Scientist: Our target is the transcriptional regulator ClgR, possibly just one domain of it: MASLVREVIGEVLRGARTSQGRTLREVSDAARVSLGYLSEVERGRKEPSSELLNAICDALRVPLSEVLLDAGERMAREERAAHTATTIDASTKIVIPPVVSLAVA

The binder is a nanobody, numbered sequentially rather than by an antibody scheme, which starts as: EVQLVESGGGLVQPGGSLTLSCAASGFLSGFSVVAWYRQAPGKKRELVAGIAGSGSTNYMDSVKGRFTISRDNAKNSVYLQMNSLRAEDTAVYYCAAGFFDSSNMRYWGQGTLVTVSS

Predicted complex (target, then binder):
């Protein structure tokens, strides 16, 4: 089953915050939302309005467009994987496997 | 907008040292993962070292102990100190930056050539 949009966006927002080394409190204070609300948004349990999403992105100093692009790329990878898994063998001969990793862990 | 400019590449003898610099112009506040990649002729581009806003660093195994990534937020710059250079380190080195993690870096410099040769 494909991830919900709010779940993917939540993952993207959490990744941005943690890569900046900032706490939920620091970002929630800057966005003027409660710590609990931001936590639920990051976990994909709340769907923020466009205005609240903008406020969170501003607090992170990440353009909303970059959040949406990254979310879109994540969803596209899932859709390709799911499509490959559900497509009967007719597509196997032309399916190019996803790159396992461009960056070696 | 973010623009990245690498410098410091050149010709060096095996065992020598170089420092690569990556200067960001435009927006990098709120940052990001910044990393050095390299690509040798006929080979795939590979992650060499990365540094996050948290200060966390990551290195490919073959450069651990020889290379050090650092950043200077006041100068909006990232550095790669390369010591004990070997012929296999010869490559074009690229600075890259992203808002999230190293799996999807959207901003790239033009590259600086490092040649390790006697």

Where is the site?

Colleague: It is a mostly helical ClgR surface, drawn from the stretches Val12 to Gly21 and Val62 to Arg77. Every structure and effect we discuss is computed, not measured.

Scientist: The starting design is our baseline. What does G30R/G53A, in CDR1 and CDR2, do?

Colleague: Neither glycine has assignable contacts, because the baseline has no reliable placement on ClgR. The pair is predicted to be neutral and is not kept. The placement stays uncertain.

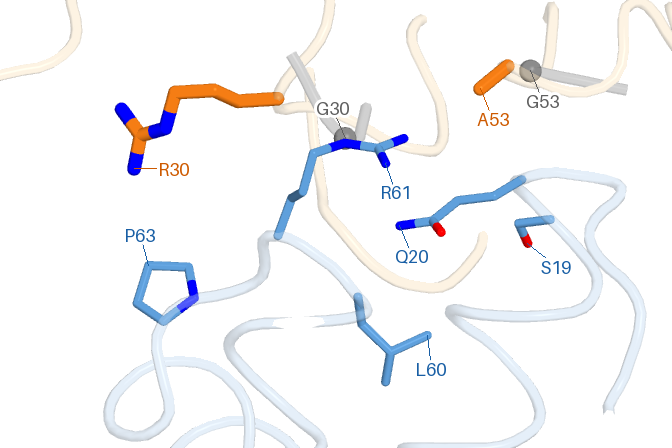
G30R/G53A near target Ser19, Gln20 and Arg61, with old side chains gray, new ones orange and target residues blue. Only one of the repeated predictions is pictured each time, with dashes for its possible hydrogen bonds; a bond that most other predictions lack is treated as absent in the text.

Scientist: And N104G, in CDR3?

Colleague: Binder Asn104 has no known partner either. This candidate comes out behind in the prediction, with no dependable pose to explain why.

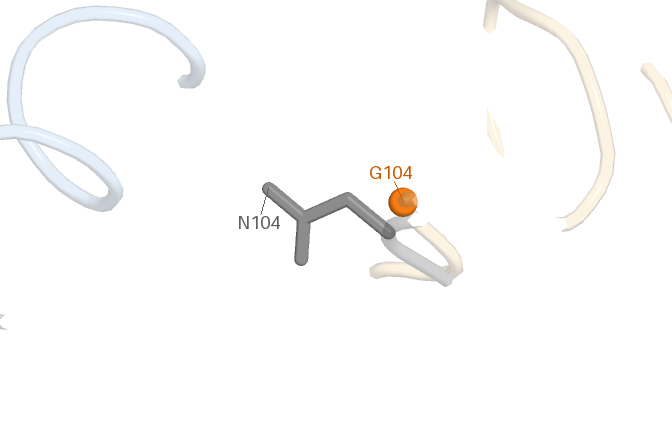
N104G, with the old binder laid onto the new pose and no target residue close enough to draw.

Scientist: What about F99Y/F100W/R106K, three conservative CDR3 swaps?

Colleague: Again the original contacts are unknown. The set is predicted to be deleterious, and the nanobody remains unplaced, so the cause is unclear.

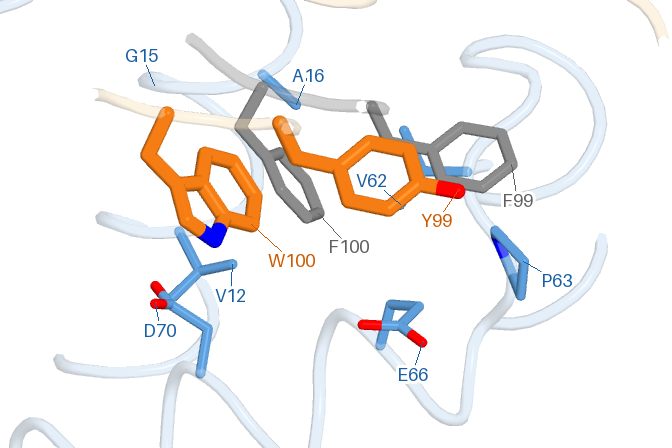
F99Y/F100W near target Val12, Val62 and Glu66.

Scientist: How does F99Y/S102F/N104S fare in that same unplaced loop?

Colleague: It comes out far ahead in the prediction and becomes the baseline. Binder Tyr99 now rests against target Val62, Pro63 and Glu66, while binder Ser104 hydrogen-bonds to target Asp70. The new phenylalanine finds no lasting partner. A ring on nonpolar surface and a hydroxyl beside a carboxylate plausibly help, but no single swap can take the credit.

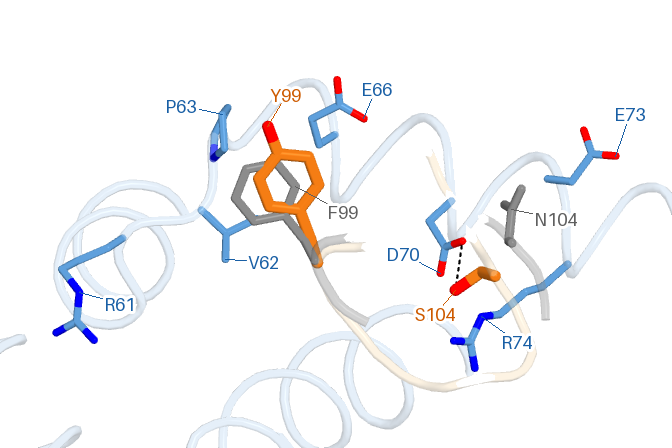
F99Y/N104S with target Val62, Pro63, Glu66 and Asp70.

Scientist: What happens with D101W/S104N/R106K?

Colleague: Binder Asp101 and Arg106 form salt bridges with target Arg74 and Glu66, respectively, alongside the serine's bond to target Asp70. The candidate is predicted to bind more weakly. The pose shifts, and although lysine keeps its bridge, tryptophan only grazes target Ser19 and asparagine holds nothing. Losing two polar links is a likely cause.

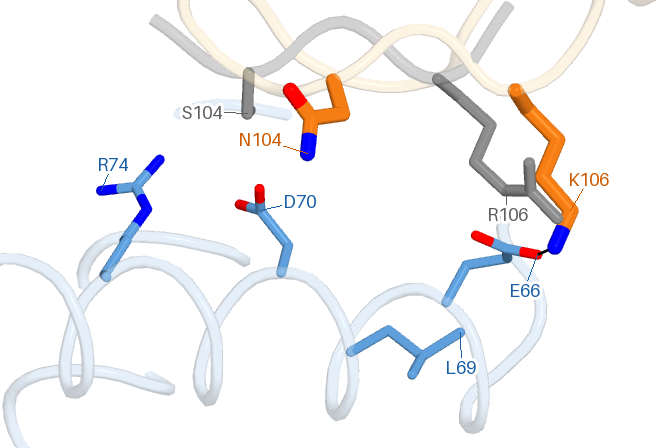
S104N/R106K with target Glu66, Asp70 and Arg74.

Scientist: And V33Y/D101N/S104D?

Colleague: Binder Val33, in CDR1, brushes target Ser19, while the other two hold target Arg74 and Asp70. This set is predicted to be strongly deleterious. Tyrosine leans on target Ser19, but both CDR3 links vanish. Asparagine lacks the charge for a salt bridge, and target Asp70 may repel the new aspartate.

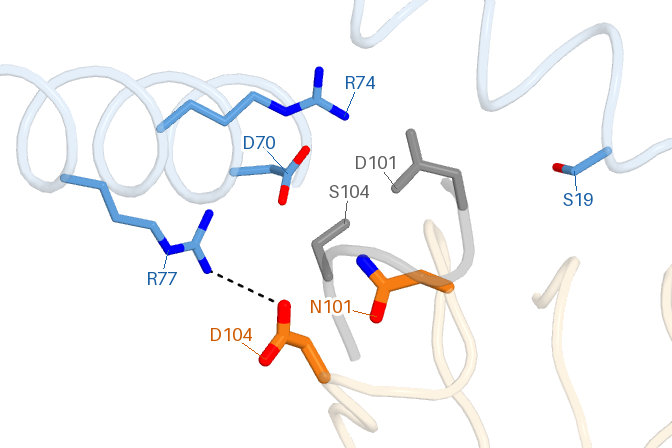
D101N/S104D with target Asp70, Arg74 and Arg77.

Scientist: S103D/S104G replaces one serine that skims target Arg74 and Arg77 and another bonded to target Asp70. What follows?

Colleague: It comes out behind in the prediction. Neither new residue makes a stable contact, and binder Asp101 loses its bridge. Glycine has no hydroxyl to offer and may also loosen the loop.

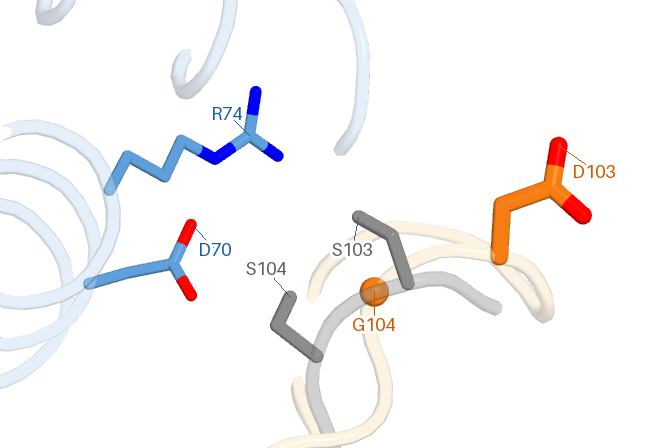
S103D/S104G with target Asp70 and Arg74.

Scientist: In CDR2, binder Ala52 sits against target Ser19. What does A52L do?

Colleague: This candidate is predicted to bind more tightly and becomes the baseline. Leucine still contacts target Ser19, which gains hydrogen bonds from binder Ser32 and the binder's Tyr99 backbone while losing one from its Phe100 backbone. The larger side chain may settle the loops around that serine.

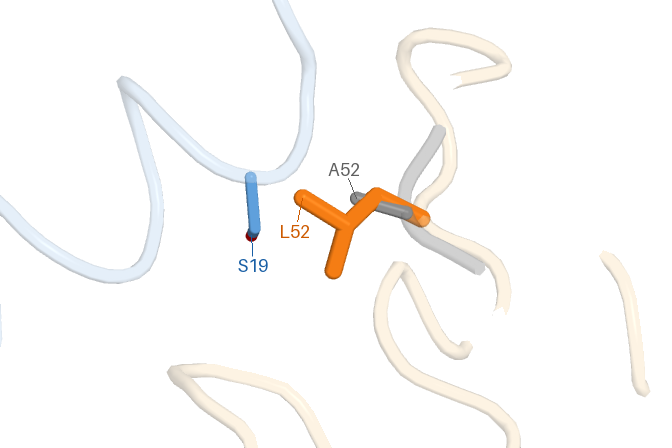
A52L beside target Ser19.

Scientist: What about S32N/F102Y/S103D?

Colleague: Binder Ser32, in CDR1, bonds to target Ser19 and touches target Gln20. Binder Phe102 is unengaged, and binder Ser103 skims the target's arginines. The prediction comes out level, so the baseline stands. Asparagine bonds to target Gln20 instead, perhaps an even trade, while the other two stay peripheral.

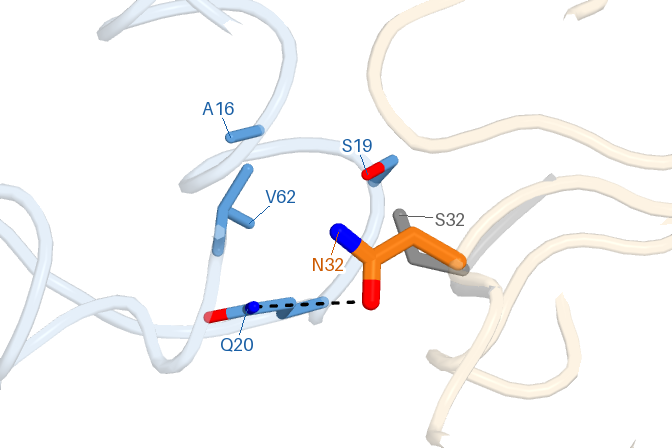
S32N with target Ser19 and Gln20.

Scientist: Binder Phe100 nestles among target Val12, Ala16, Val62, Glu66, Val67 and Asp70. How does F100W fare?

Colleague: It falls far behind in the prediction, and the nanobody can no longer be placed reliably. The bulkier indole probably does not fit this largely nonpolar pocket.

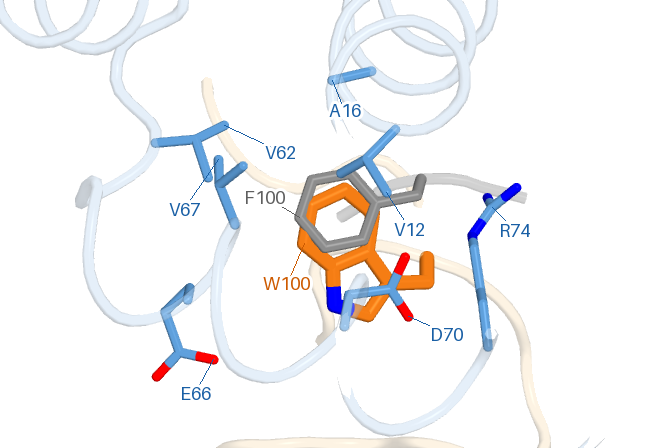
F100W among target Val12, Ala16, Val62 and Val67.

Scientist: And S104K, at the serine bonded to target Asp70?

Colleague: That is predicted to be neutral and is not carried forward. Lysine forms salt bridges with target Asp70 and Glu73 but lies near the positive target Arg77, and binder Ser32 loses its contacts. The gains and costs may cancel.

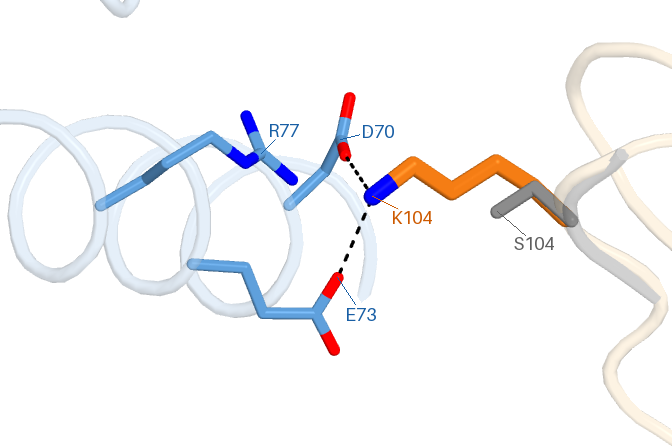
S104K with target Asp70, Glu73 and Arg77, the old binder laid onto the new pose.

Scientist: What does V33N/S54Q/D101S change?

Colleague: Binder Val33 brushes target Ser19, binder Ser54 bonds to it backbone to backbone, and binder Asp101 pairs with target Arg74. The candidate is predicted to bind much more weakly. Asparagine still makes only glancing contact, glutamine lies against target Gln20, and the bridge disappears, as do binder Ser32's contacts. Disturbing both ends of the site probably explains the drop.

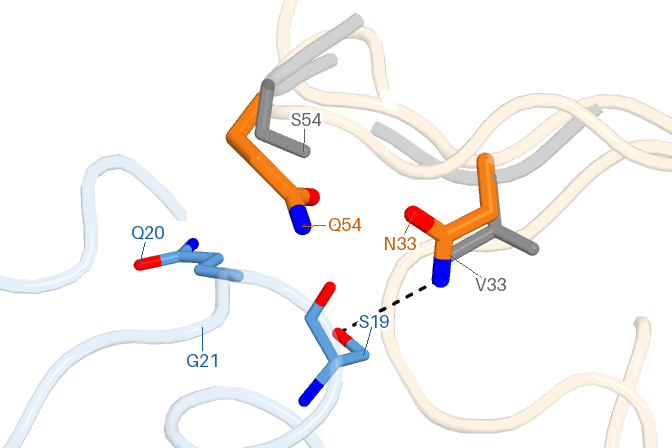
V33N/S54Q with target Ser19, Gln20 and Gly21, the old binder laid onto the new pose.

Scientist: And Y99K/F100Y/S103T?

Colleague: Binder Tyr99 covers target Val62, Pro63 and Glu66, the phenylalanine fills the pocket, and the serine sits at the rim. The set is predicted to be severely deleterious. No trustworthy pose remains. A charge and a hydroxyl may suit this nonpolar patch poorly, though their effects cannot be separated.

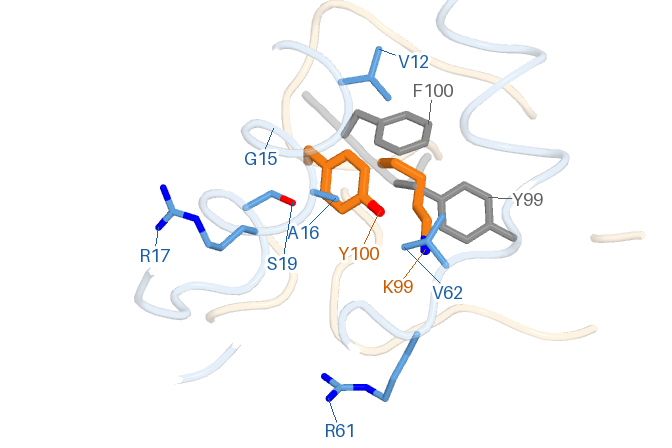
Y99K/F100Y laid onto the earlier pose, near target Val12, Ala16 and Val62.

Scientist: What about S32N/G98S/S103D?

Colleague: Binder Gly98 has no regular partner; the first serine meets target Ser19 and Gln20, the second the target's arginines. This one comes out behind in the prediction. Asparagine bonds to target Gln20, the other two engage little, and binder Leu52 leaves target Ser19. Since S32N/S103D appears in a neutral candidate, suspicion falls on G98S, which might restrict the loop's backbone.

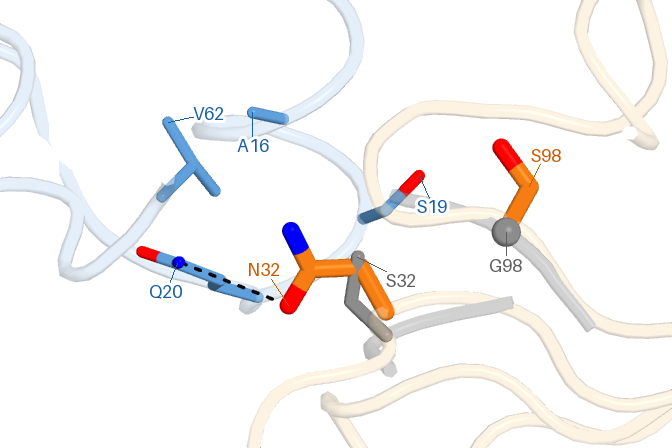
S32N/G98S with target Ala16, Ser19 and Gln20.

Scientist: S32N/D101Q alters partners of target Ser19 and Arg74. What is the result?

Colleague: It is predicted to bind more weakly. Asparagine again bonds to target Gln20, while glutamine hardly reaches target Arg74. The missing negative charge is the likelier cause.

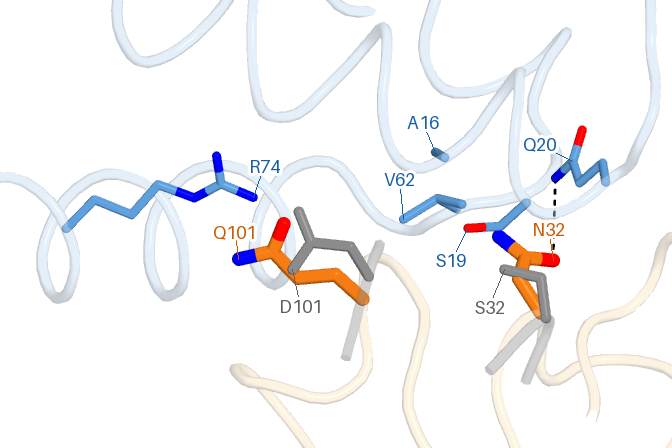
S32N/D101Q with target Ser19, Gln20 and Arg74.

Scientist: And S32G/R106Y, where serine bonds to target Ser19 and arginine pairs with target Glu66?

Colleague: The prediction puts it far behind. Both replacements make only faint contacts, and binder Leu52 slips off target Ser19. Giving up a hydrogen bond and a salt bridge together probably accounts for it.

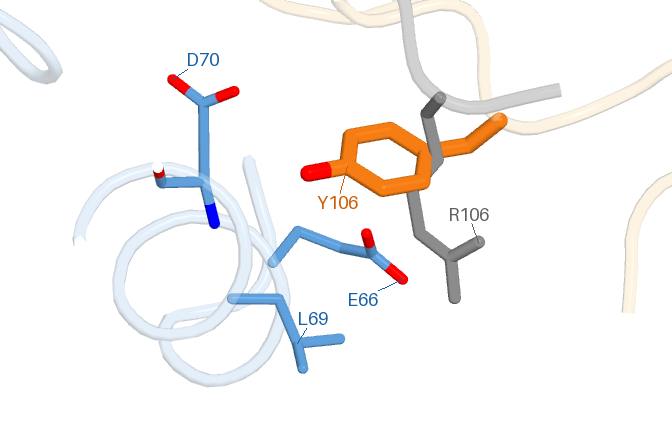
R106Y with target Glu66, Leu69 and Asp70.

Scientist: S32T/F100A changes that same serine and the phenylalanine in the pocket. How does it compare?

Colleague: It is predicted to be neutral, leaving the baseline in place. Threonine preserves the bond to target Ser19, and alanine touches target Val12 and Gly15. New contacts may compensate for the missing ring, including a bond from binder Ser103's backbone to target Arg77. The pocket seems to tolerate underfilling better than crowding.

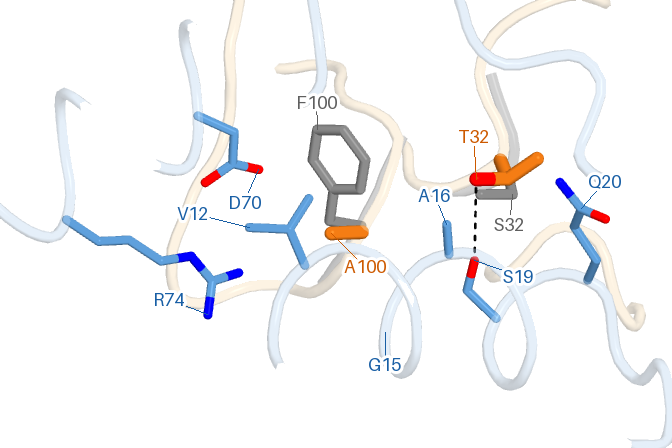
S32T/F100A with target Val12, Gly15, Ser19 and Gln20.

Scientist: What does G30R/G53A do on the present baseline?

Colleague: Binder Gly30 has no consistent contact, and binder Gly53 shares a backbone hydrogen bond with target Ser19. Here the pair is predicted to be beneficial and is kept. Arginine finds no partner and alanine retains the same bond, so contacts do not explain the gain. Replacing glycines may stiffen the loops, which might matter only once a pose is established.

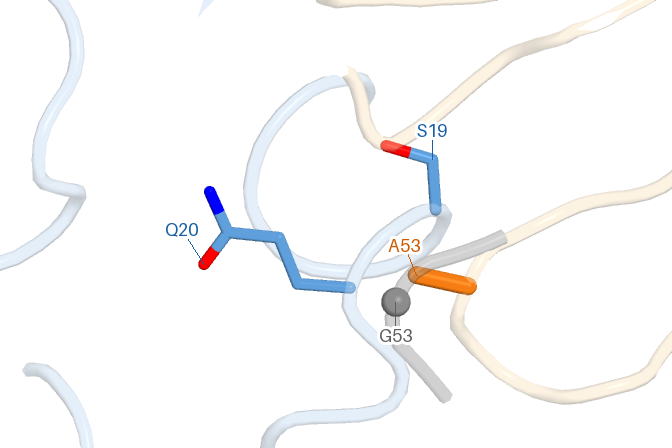
G53A with target Ser19 and Gln20.

Scientist: Which design is best overall?

Colleague: The one carrying G30R/A52L/G53A/F99Y/S102F/N104S comes out far ahead of the start in the prediction, with a confidently modelled interface: EVQLVESGGGLVQPGGSLTLSCAASGFLSRFSVVAWYRQAPGKKRELVAGILASGSTNYMDSVKGRFTISRDNAKNSVYLQMNSLRAEDTAVYYCAAGYFDFSSMRYWGQGTLVTVSS

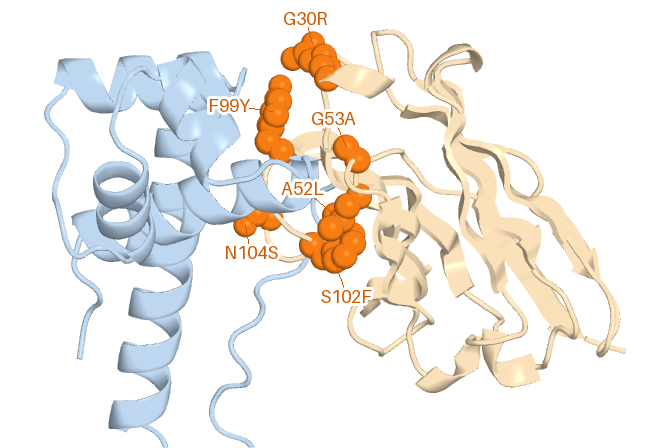
The final complex, with ClgR pale blue, the nanobody pale orange and side chains that differ from the start as orange spheres.

Scientist: So what does ClgR want from a binder?

Colleague: The predictions favor a CDR3 with a nonpolar center and polar edges. Binder Tyr99 lies on target Val62 and Glu66, and binder Phe100 fills the neighboring pocket, although alanine is tolerated there alongside S32T. Around them, the binder does best with an acid at 101 for target Arg74, a hydrogen-bond donor such as serine at 104 for target Asp70, and a positive charge at 106 for target Glu66. Around target Ser19, the predictions favor a small polar binder residue at 32, leucine at 52, and backbone bonds from 53 and 54.

They disfavor tryptophan at 100 and, on evidence from combined swaps, lysine at 99 with tyrosine at 100, an acid or glycine at 104, and removing the charge at 101 or 106.